The starting design is an antibody Fv directed at large ribosomal subunit protein bL21 (rplU) of Prochlorococcus marinus.

Target sequence: MAEKPAAKPKAAAAKAEAKDQSDSYAIVEASGQQFWLQPNRYYDLDRLQAAVDDTVTLENVLLIKDGKNDTTVGQPYVKGASVELKVMDHRRGPKIIVYKMRPKKKTRRKNGHRQELTRVMVQSISIDGKALS

Starting design: VH: QVQLQESGPGLVKPSQTLSLTCTVSGYSITSLYYWHWIRQHPGKGLEWIGSIHYGGSTKYNPSLKSLVTISADTSKNQFSLKLSSVTAADTAVYYCARSEEELIGYFDYWGQGTTVTVSS VL: DIQMTQSPSSVSASVGDRVTITCKASSWISSYVAWYQQKPGKAPEPLIYAASSLQSGVPSRFSGSGSGTDFTLTISSLQPEDFATYYCQQYYMFPLTFGQGTKLEIK

All structures and binding effects described here are computed, not measured. Numbering runs sequentially along each chain, not by an antibody scheme.

The Fv sits mainly on the target's strands. Heavy-chain Y34, H53 and S57 gather around target M88 and D89. Heavy-chain E101 and E102 form salt bridges with target R91, while heavy-chain I104 rests against target Y42 and R119. Light-chain Y92, M93 and F94 cover target Q38, N40, R41 and M121.

## Trial 1: heavy-chain I104M

What happens when flexible methionine replaces this CDR-H3 isoleucine?

Prediction: The mutation is highly damaging. Isoleucine lies against target Y42 and R119, but with methionine the Fv cannot be placed reliably. Hydrophobicity alone seems insufficient here.

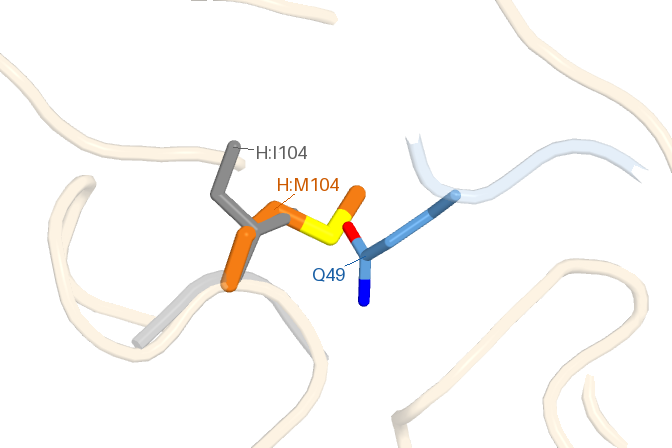
Heavy-chain I104M, with the old side chain in gray, the new one in orange and target Q49 in blue. Here and below, any dashes link polar atoms that lie close in one sampled model; only those that persist from model to model count as bonds in the text.

## Trial 2: heavy-chain I104E

How does negatively charged glutamate fare at the same position?

Prediction: It scores far below the parent sequence. Pairing with target R119 is conceivable, yet no dependable pose emerges. A charge may be a poor substitute for nonpolar contact with target Y42.

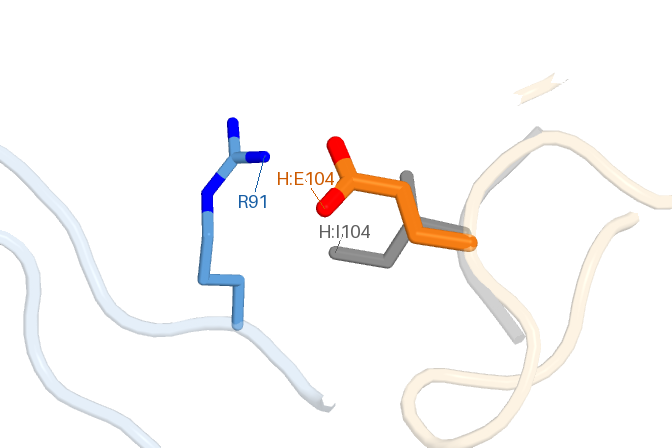
Heavy-chain I104E with target R91, the old binder overlaid on the new pose.

## Trial 3: light-chain Y92W

What does a larger aromatic ring do in CDR-L3?

Prediction: Predicted affinity falls sharply. Tyrosine hydrogen-bonds to target Q38 and leans on target R41, which its backbone also bonds to. Tryptophan leaves the binding mode uncertain, perhaps because it adds bulk and lacks the hydroxyl.

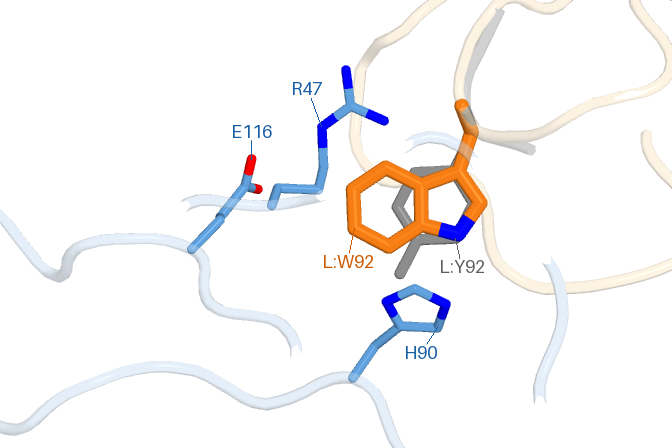
Light-chain Y92W with target R47, H90 and E116, the old binder overlaid on the new pose.

## Trial 4: heavy-chain I104L

Does it matter if isoleucine becomes its isomer, leucine?

Prediction: The mutation is predicted to be advantageous and joins the parent sequence. The pose shifts, and leucine keeps the contact with target Y42 while giving up target R119. Its branching may fit better, though the contacts alone do not explain the gain.

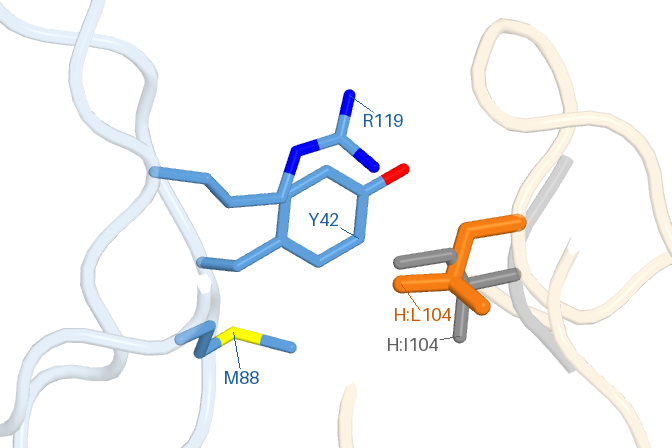
Heavy-chain I104L with target Y42, M88 and R119.

## Trial 5: light-chain Y92D

What if a small acid takes the tyrosine's place?

Prediction: Aspartate is tolerated, scoring about level with the parent sequence, which is kept. The hydrogen bond to target Q38 goes, but a new salt bridge with target R41 may compensate. The pose also shifts: heavy-chain H53 loses its bond to target D89, and heavy-chain S57 gains a backbone bond with target M88.

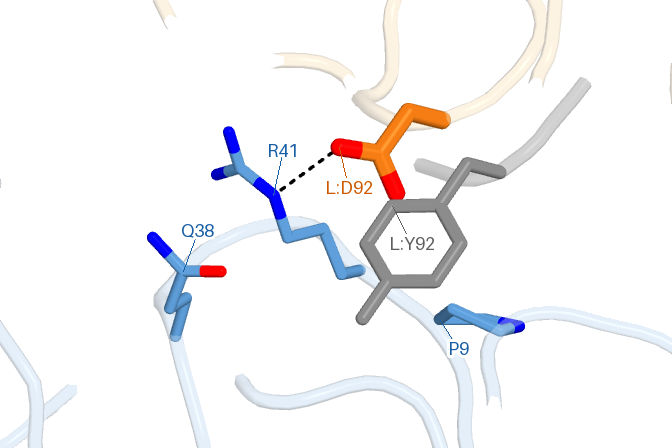
Light-chain Y92D with target P9, Q38 and R41.

## Trial 6: light-chain S27Y

How does the design respond to a bulky ring in CDR-L1?

Prediction: It underperforms badly in silico. Serine only grazes target Q21 and D23, and with tyrosine the complex has no trustworthy arrangement. Such faint contacts do not account for so large a loss.

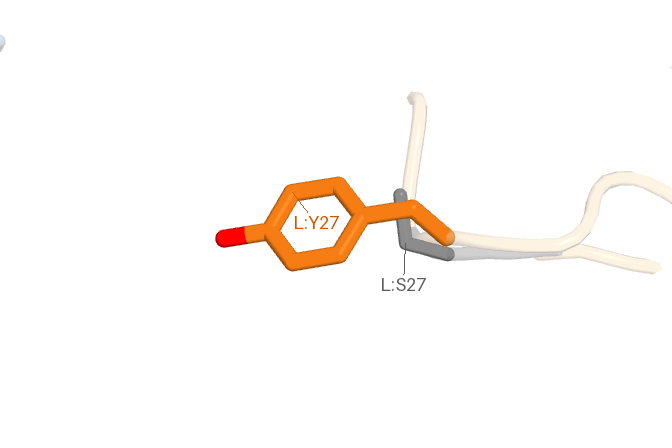
Light-chain S27Y, the old binder overlaid on the new pose.

## Trial 7: light-chain Y92R

What follows from a positive charge at this CDR-L3 position?

Prediction: Arginine is predicted to be very harmful. Tyrosine's contacts with target Q38 and R41 give way to an unresolved pose. Repulsion from R41 is a plausible cause, consistent with the tolerance for aspartate.

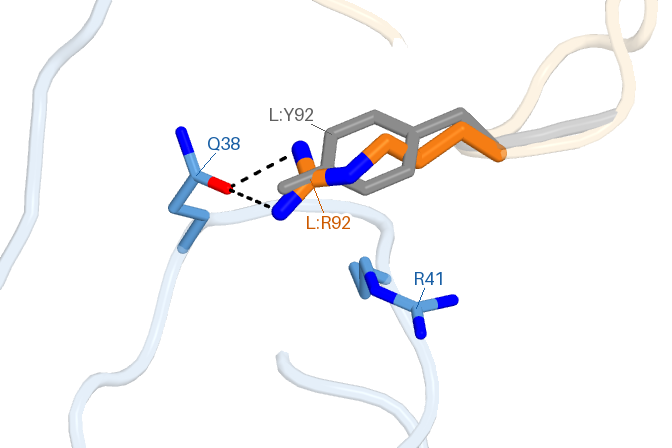
Light-chain Y92R with target Q38 and R41, the old binder overlaid on the new pose.

## Trial 8: light-chain Y92L

And what about nonpolar leucine here?

Prediction: This variant scores far below the parent sequence and has no reliable placement. Leucine's side chain can neither hydrogen-bond to target Q38 nor pair with target R41, suggesting that packing alone is not enough.

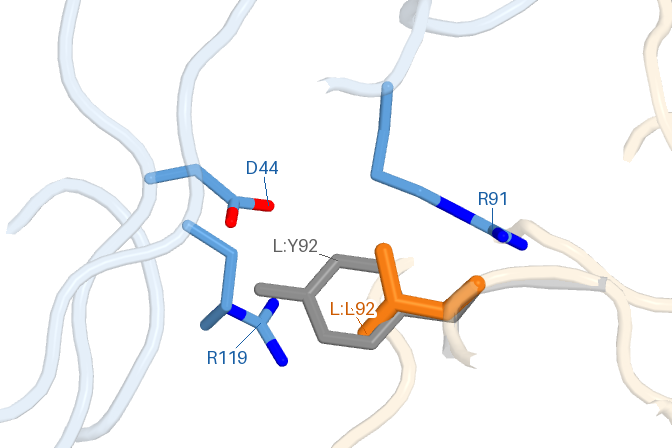
Light-chain Y92L with target D44, R91 and R119, the old binder overlaid on the new pose.

## Trial 9: heavy-chain H53F

What comes of exchanging a polar ring for a nonpolar one in CDR-H2?

Prediction: Predicted affinity rises greatly, and the mutation is carried forward. Histidine hydrogen-bonds to target D89, whereas phenylalanine settles against target M88, whose side chain is a natural partner for an aromatic ring.

Neighbours may contribute too: heavy-chain Y54 now meets target D89, and heavy-chain S57 and T58 gain hydrogen bonds to target D53 and K86, respectively. Some light-chain packing against target Q38 and Y42 is lost.

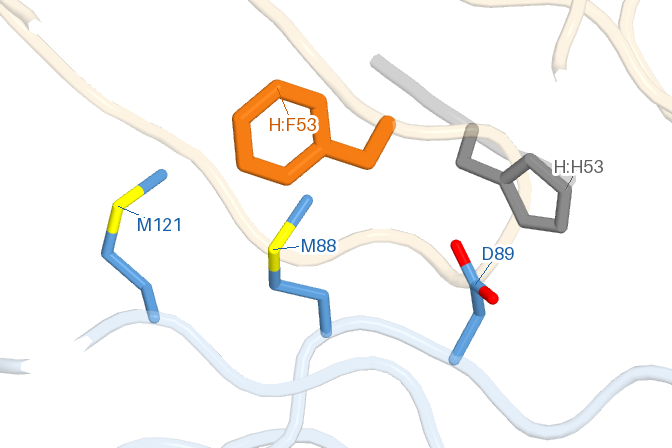
Heavy-chain H53F with target M88, D89 and M121.

## Trial 10: heavy-chain G55A

Does adding a methyl group to this CDR-H2 glycine change anything?

Prediction: The mutation is harmless but brings no clear gain, so it is not kept. Glycine just brushes target V52 and M88, while alanine fits against target V52 and D89. The shifted pose also brings heavy-chain R39 near target K8 and K10, and those like charges may offset the added packing.

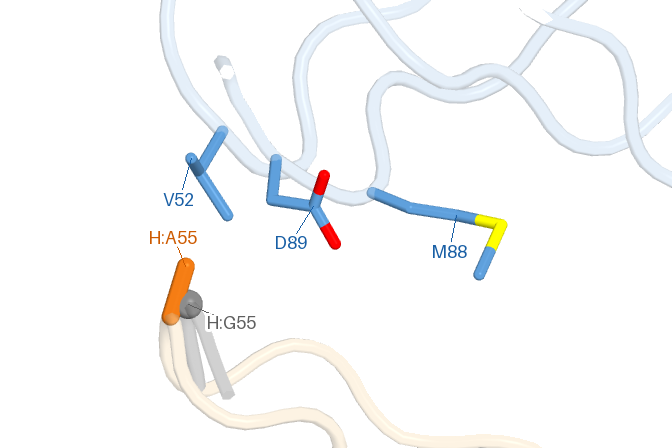
Heavy-chain G55A with target V52, M88 and D89, the old binder overlaid on the new pose.

## Trial 11: heavy-chain G55L

How does the larger leucine do in that spot?

Prediction: It underperforms the parent sequence in silico. Leucine finds no lasting target contact, and the pose moves, costing heavy-chain S57 its bond to target D53 and heavy-chain E102 its salt bridge with target R91. The space is probably too tight.

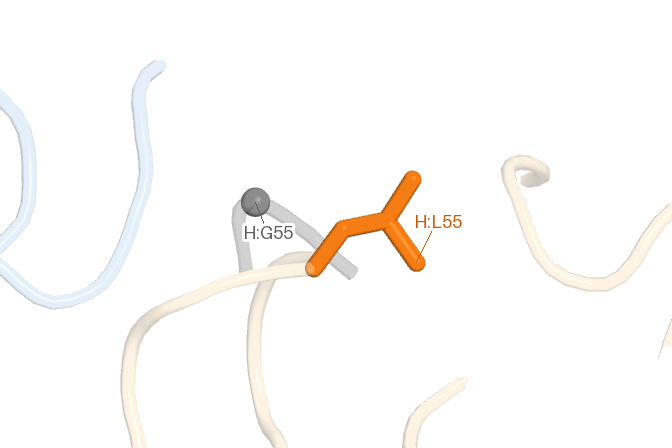
Heavy-chain G55L, the old binder overlaid on the new pose.

## Trial 12: heavy-chain K59I

What happens when this CDR-H2 lysine becomes uncharged isoleucine?

Prediction: Predicted affinity holds about steady, and the parent sequence stays. Isoleucine drops the hydrogen bond to target N40 but still touches target M121. That bond may be dispensable, or new contacts, such as light-chain Y32 bonding to target R41, may make up for it.

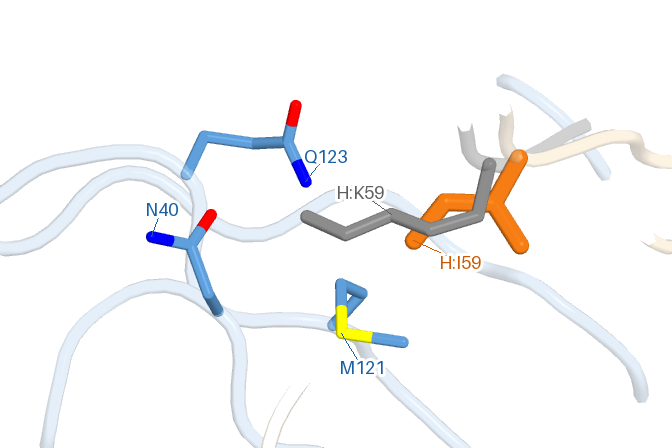
Heavy-chain K59I with target N40, M121 and Q123.

## Trial 13: heavy-chain G55S

What does small, polar serine do in place of glycine?

Prediction: It scores slightly above the parent sequence and is adopted. Like alanine, serine nestles against target V52 and D89, but it also hydrogen-bonds to the backbone of target M88. That bond may supply the small edge.

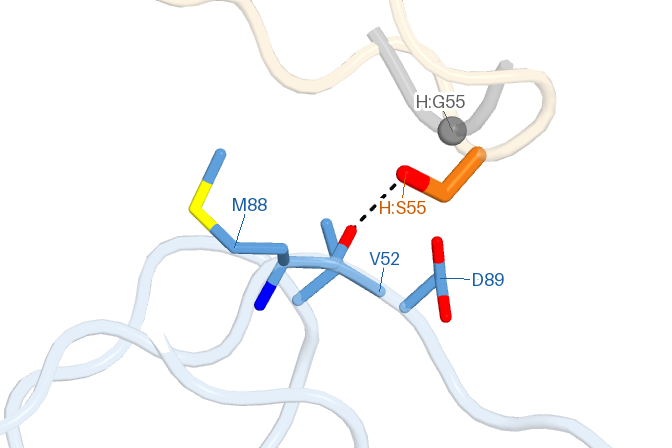
Heavy-chain G55S with target V52, M88 and D89.

## Trial 14: light-chain Y92Q

How does neutral, polar glutamine compare with tyrosine?

Prediction: The mutation is predicted to be damaging and is left out. Glutamine still touches target R41 but loses the hydrogen bonds to it and to target Q38, and light-chain M93 parts from target Q38 and N40. Unlike aspartate, glutamine offers no salt bridge in return, which may explain the difference.

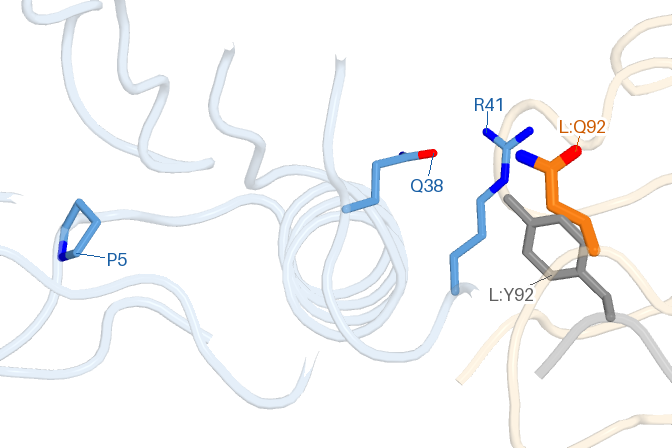
Light-chain Y92Q with target P5, Q38 and R41.

## The resulting design

The best design carries heavy-chain H53F, G55S and I104L. It scores far above the start, and its interface is modelled with confidence.

Final sequence: VH: QVQLQESGPGLVKPSQTLSLTCTVSGYSITSLYYWHWIRQHPGKGLEWIGSIFYSGSTKYNPSLKSLVTISADTSKNQFSLKLSSVTAADTAVYYCARSEEELLGYFDYWGQGTTVTVSS VL: DIQMTQSPSSVSASVGDRVTITCKASSWISSYVAWYQQKPGKAPEPLIYAASSLQSGVPSRFSGSGSGTDFTLTISSLQPEDFATYYCQQYYMFPLTFGQGTKLEIK

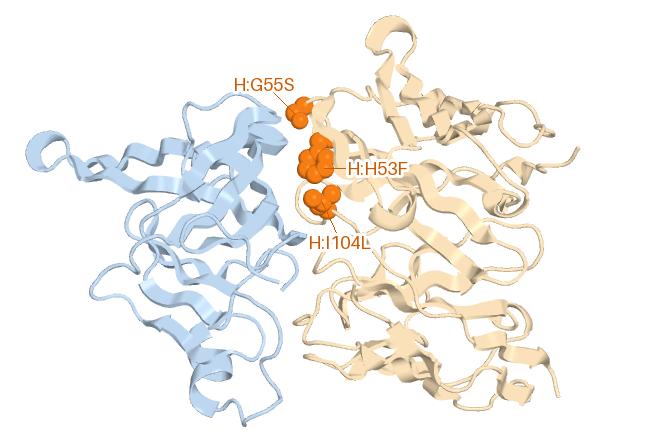
The final complex, with the target in pale blue, the binder in pale orange and the mutated side chains as orange spheres.

What does this target want from a binder? Around target M88 and D89, the predictions favor a nonpolar aromatic at heavy-chain 53 and, more mildly, a small hydrogen-bonding residue at heavy-chain 55. Against target Y42, they favor leucine at heavy-chain 104. Beside target Q38 and R41, light-chain 92 does best as tyrosine or aspartate. Heavy-chain 59 accepts lysine or isoleucine against target M121.

Heavy-chain E101 and E102 pair with target R91, heavy-chain Y34 bonds to target D89 and R119, and light-chain F94 engages target N40 and M121, although no trial tests these positions.

The predictions argue against methionine or glutamate at heavy-chain 104, bulky residues at heavy-chain 55 or light-chain 27, and tryptophan, arginine, leucine or glutamine at light-chain 92.